Interviewer: The target is peptidase M56 from Paenibacillus.

Target sequence: MSINNIPLSKNITEIDLTAYKKNPDFNDKHTKDADHRYFENFLIVYSSSGEIMKLQTLSESEFSSISGHKLQKLEDVKNKLGNHFVDQSYDSAQSLNAIVYYDKINRTKASFVYPHNNKQDQIVVWTILEKY

Starting minibinder: SVVEEIREEVKELNERVAAATSKSDDLVDLAETFRRIQQKLKEASAAYSEAAKRSSGPGGDESRRILRELRKLAAILRFVLEELDEKIREDLQ

Designer: All structures and outcomes here come from computation, and no affinity has been measured.

Interviewer: What does p.Arg68Glu do in the binder's third helix?

Designer: It gives a poorer predicted binder. Arginine rests against target Glu60. Glutamate adds hydrogen bonds to target Ser59 and the Glu60 backbone, but puts like charges close together, which probably costs more than those bonds return.

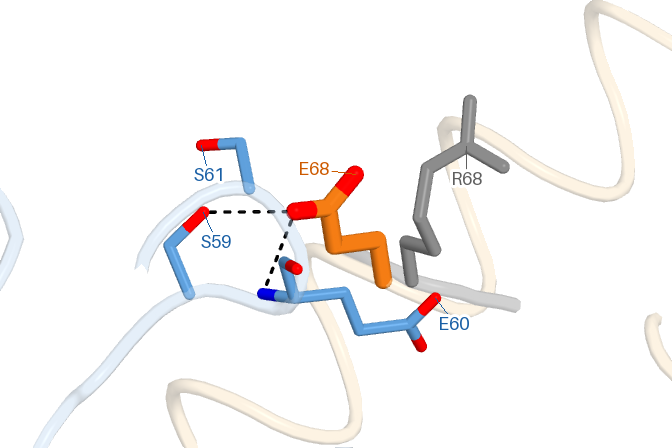
Binder edit p.Arg68Glu, with the old side chain gray, the new one orange, and target Ser59, Glu60 and Ser61 blue. Each close-up shows one of several predicted models, with close polar atoms joined by dashes; the discussion ignores those that don't recur across predictions.

Interviewer: And p.Asn14Phe, in the first helix?

Designer: This mutant is a better predicted binder and becomes the running best. Asparagine touches only target Phe26, whereas phenylalanine also reaches Asn27, Lys29 and Tyr38. A broad ring seems to suit this partly aromatic patch. Binder Glu15 also gains a hydrogen bond to target Asn27.

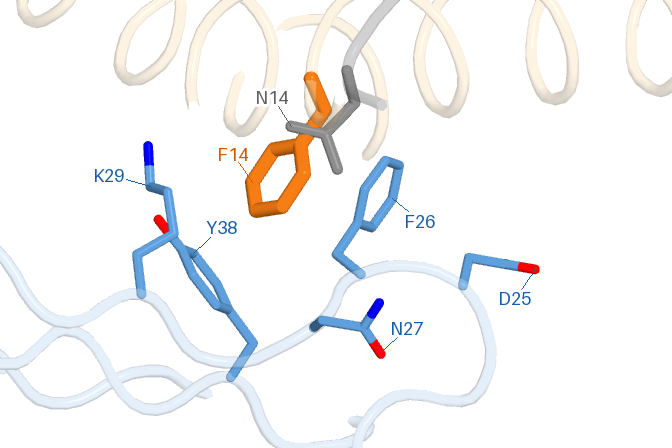
Binder edit p.Asn14Phe beside target Phe26, Asn27, Lys29 and Tyr38.

Interviewer: What about p.Phe14Leu?

Designer: The result is a much poorer predicted binder. Leucine keeps target Phe26 but loses Asn27, Lys29 and Tyr38, suggesting that hydrophobicity without the ring's reach is insufficient.

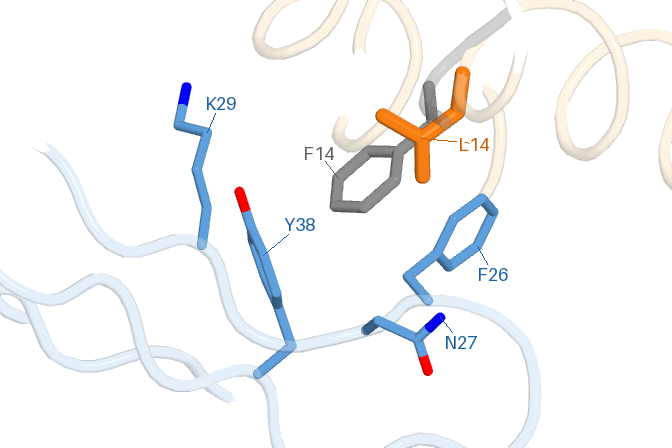
Binder edit p.Phe14Leu near target Phe26, Asn27, Lys29 and Tyr38.

Interviewer: How does p.Lys42Glu fare in the second helix?

Designer: It is a comparable predicted binder, so the running best stays. Both side chains lie against target Ala93, a contact that appears indifferent to charge.

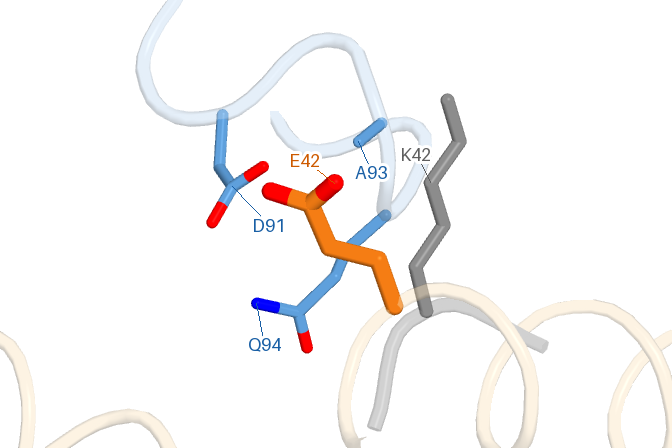
Binder edit p.Lys42Glu near target Asp91, Ala93 and Gln94.

Interviewer: And p.Ala18Leu, in the first helix?

Designer: That makes a much poorer predicted binder. Either residue touches target Lys29, but with leucine, binder Phe14 loses target Asn27 and Lys29, and binder Lys11 loses its salt bridge to target Asp25. The extra bulk may crowd the neighbouring ring.

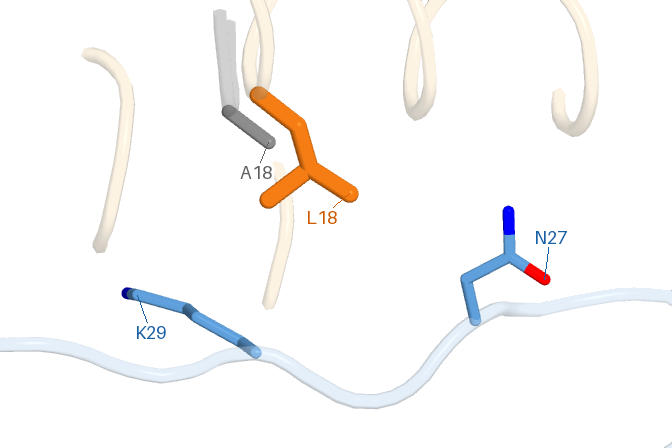
Binder edit p.Ala18Leu beside target Asn27 and Lys29.

Interviewer: What comes of p.Glu15Asp?

Designer: Predicted binding hardly changes. The shorter aspartate only grazes target Asn27, so glutamate's hydrogen bond there apparently contributes little.

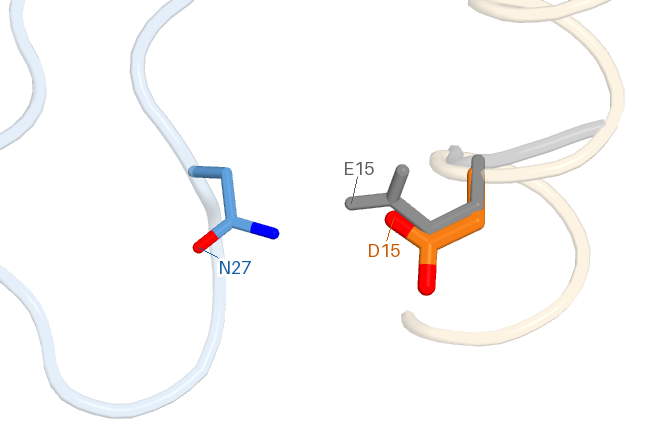
Binder edit p.Glu15Asp beside target Asn27.

Interviewer: And p.Arg78Lys, in the third helix?

Designer: It is a similar predicted binder and is not kept. Lysine preserves the packing on target Tyr90 and the hydrogen bond to its backbone. Arginine's bond to the Tyr90 side chain goes, but seems dispensable here.

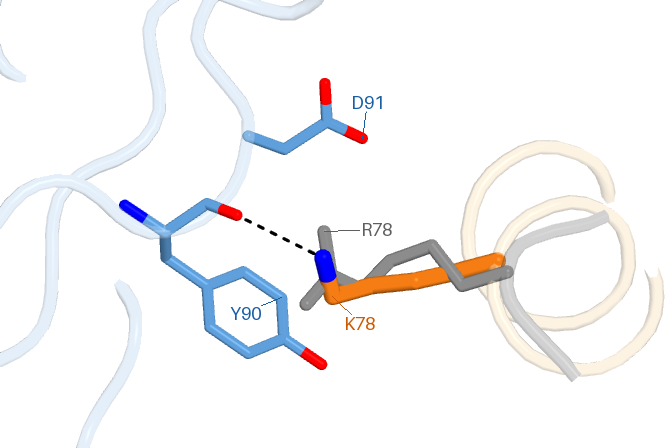
Binder edit p.Arg78Lys near target Tyr90 and Asp91.

Interviewer: Further along that helix, what does p.Glu83Met do?

Designer: It yields a poorer predicted binder. Glutamate forms a salt bridge with target Lys29, while uncharged methionine finds no lasting contact. Binder Glu15 pairs with Lys29 instead, apparently without making up the loss.

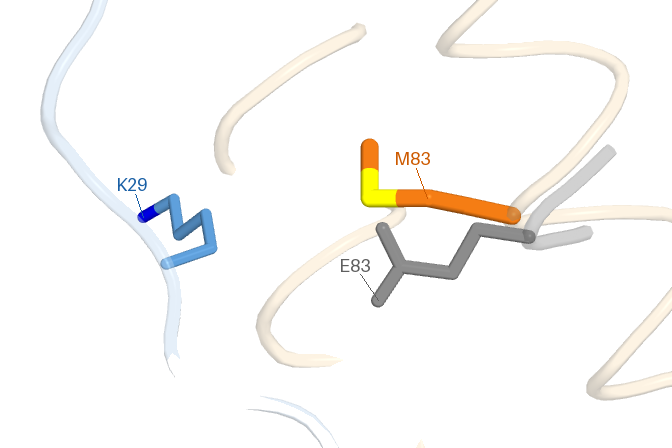
Binder edit p.Glu83Met beside target Lys29.

Interviewer: What about p.Ser49Tyr, in the second helix?

Designer: As a predicted binder, it is level with the running best, which stays. Serine just brushes target Asn117. Tyrosine bonds to that residue's backbone and lies against Asn117 and Asn118, so the added contacts don't explain the outcome.

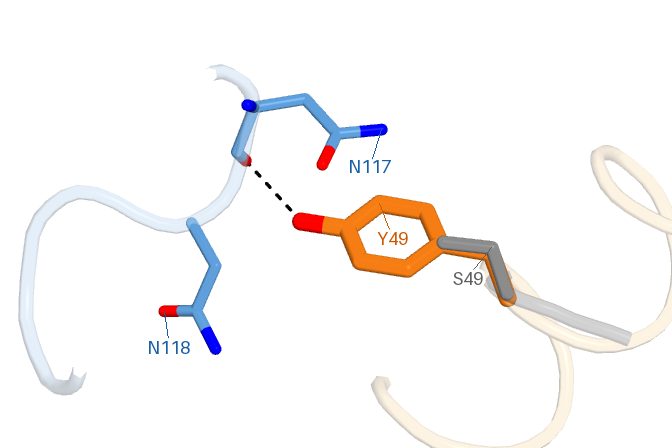
Binder edit p.Ser49Tyr near target Asn117 and Asn118.

Interviewer: How does p.Arg71Lys fare in the third helix?

Designer: This is a much poorer predicted binder. Lysine retains the salt bridge to target Glu60 and contact with Val125, but loses Pro115. Binder Arg78 also drops its bond to the side chain of target Tyr90. Arginine's longer reach and flat tip may matter, though these modest changes hardly explain so large a fall.

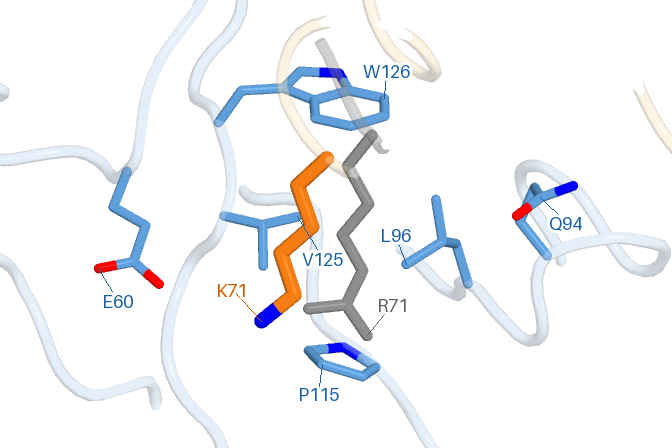
Binder edit p.Arg71Lys near target Glu60, Pro115, Val125 and Trp126.

Interviewer: And p.Phe14Met?

Designer: Methionine makes a poorer predicted binder. It holds target Phe26 and Tyr38 but loses Asn27 and Lys29, and binder Lys11 loses its salt bridge to target Asp25. A flexible chain seems to replace the ring only partly, though better than leucine does.

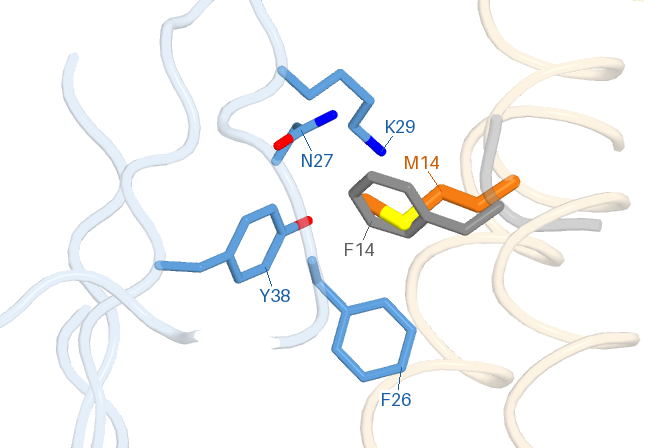
Binder edit p.Phe14Met near target Phe26, Asn27, Lys29 and Tyr38.

Interviewer: What does p.Glu15Tyr do?

Designer: It gives a better predicted binder, and joins Phe14 in the running best. Where glutamate hydrogen-bonds to target Asn27, tyrosine lies against it and bonds to the backbones of Asp25 and Asn27. A ring with a polar tip plausibly grips this loop better than either acid. Elsewhere, binder Arg78 gains a salt bridge to target Asp91, while binder Arg71 loses its bridge to target Glu60.

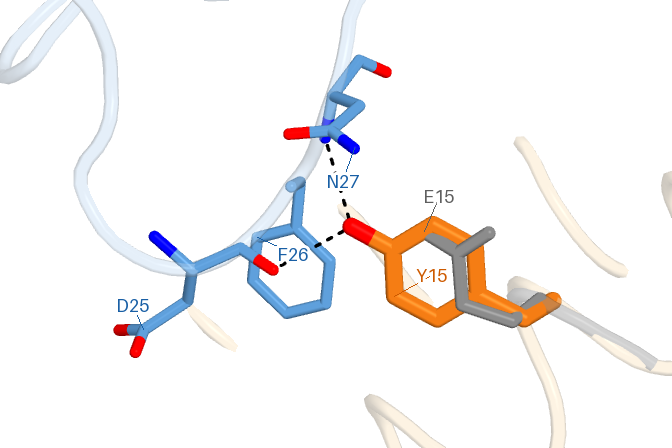
Binder edit p.Glu15Tyr beside target Asp25, Phe26 and Asn27.

Interviewer: What about p.Arg71Phe?

Designer: The mutant is a much poorer predicted binder. Phenylalanine keeps arginine's contact with target Val125, and adds Leu96 and a backbone hydrogen bond with Trp126. Binder Leu41, however, loses its backbone bond with target Gln94. The contacts leave the large drop unclear, but since lysine also fares badly, arginine's shape and charge may be needed together.

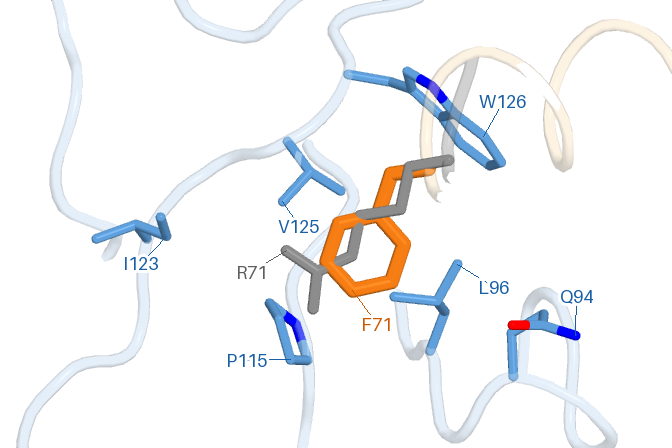
Binder edit p.Arg71Phe near target Gln94, Leu96, Val125 and Trp126.

Interviewer: And p.Lys11Arg, in the first helix?

Designer: It is an equivalent predicted binder, so lysine stays. Both residues touch target Asp25 and Phe26 and form a salt bridge with Asp25. Either long, positive side chain seems to serve.

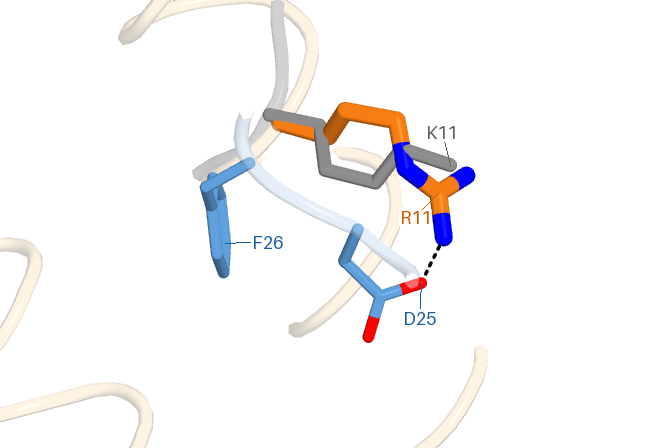
Binder edit p.Lys11Arg beside target Asp25 and Phe26.

Interviewer: What comes of p.Leu41Ala, in the second helix?

Designer: A much poorer predicted binder results. The backbone hydrogen bond with target Gln94 disappears, leaving only a glancing contact. Alanine has the same backbone, so leucine's bulk probably helps hold the helix in position.

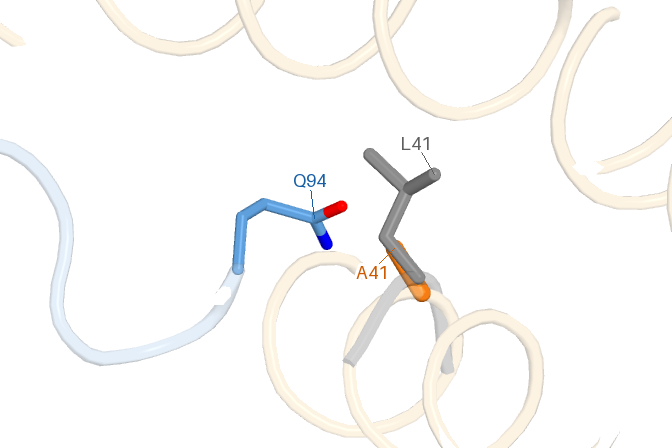
Binder edit p.Leu41Ala beside target Gln94.

Interviewer: How does p.Lys72Glu fare in the third helix?

Designer: It is a far poorer predicted binder. Lysine bonds to the backbone of target Glu40 and lies against Leu58 and Ser59, while glutamate keeps only Leu58. Its carboxylate cannot donate that hydrogen bond and is probably repelled by nearby acids. Binder Leu41 also loses its bond with target Gln94.

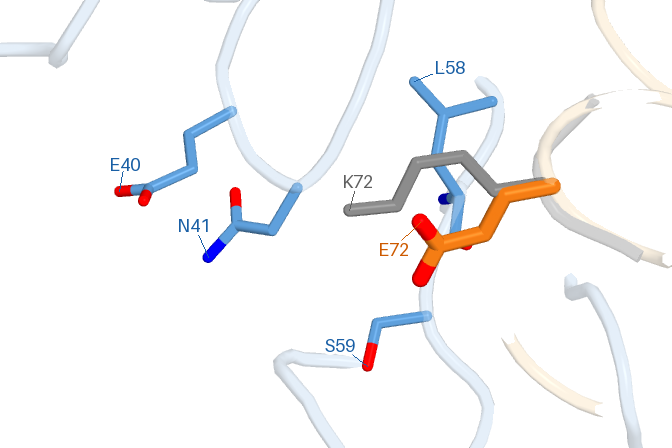
Binder edit p.Lys72Glu near target Glu40, Leu58 and Ser59.

Interviewer: What does p.Arg78Lys do with Tyr15 in place?

Designer: This time it makes a poorer predicted binder. Arginine now has a salt bridge to target Asp91 and rests on Trp126. Lysine loses both, keeping only Tyr90, and binder Ala74 also loses target Trp126. The same edit probably costs more because arginine is doing more in this design.

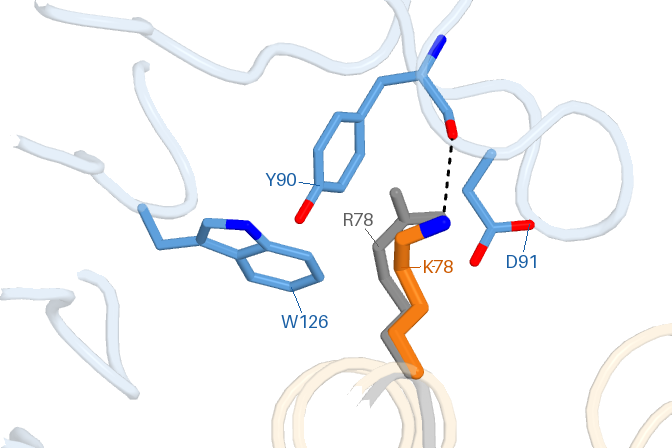
Binder edit p.Arg78Lys near target Tyr90, Asp91 and Trp126.

Interviewer: Which design comes out best overall?

Designer: The one carrying p.Asn14Phe and p.Glu15Tyr. It is a much better predicted binder than the start, with a confidently modelled interface.

Final sequence: SVVEEIREEVKELFYRVAAATSKSDDLVDLAETFRRIQQKLKEASAAYSEAAKRSSGPGGDESRRILRELRKLAAILRFVLEELDEKIREDLQ

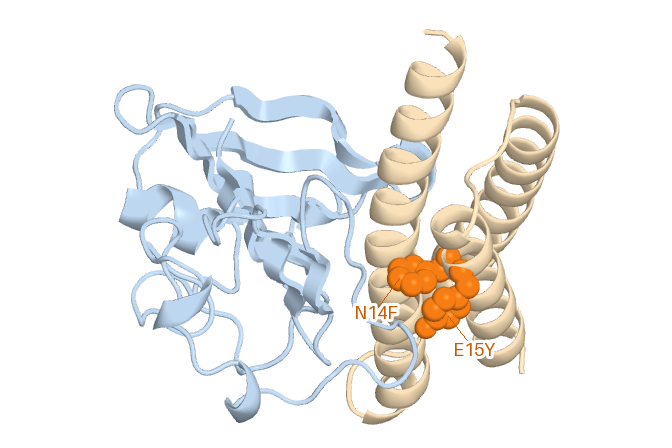
The final complex, with the target pale blue, the binder pale orange, and the side chains that differ from the start as orange spheres.

Interviewer: What does this target want from a binder?

Designer: On the first helix, the predictions favor rings against the target loop from Asp25 to Lys29: phenylalanine at binder position 14, also reaching target Tyr38, and tyrosine at 15, bonding to the loop's backbone. They favor small alanine at 18 and accept lysine or arginine at 11, opposite target Asp25.

On the second helix, they favor leucine at 41, by target Gln94, while the edits at 42 and 49 make little difference.

On the third, they favor arginine at 71 against target Val125, lysine at 72 by target Glu40, arginine at 78 among target Tyr90, Asp91 and Trp126, and glutamate at 83 opposite target Lys29. Binder Ala75, Ile76 and Phe79 add hydrophobic packing, though no mutant tests them.

The predictions argue against acids at 68 and 72, aliphatic replacements for the ring at 14, extra bulk at 18, trimming 41 and removing the charge at 83. They also disfavor replacing arginine at 71 or 78 in the ways tried, even with lysine.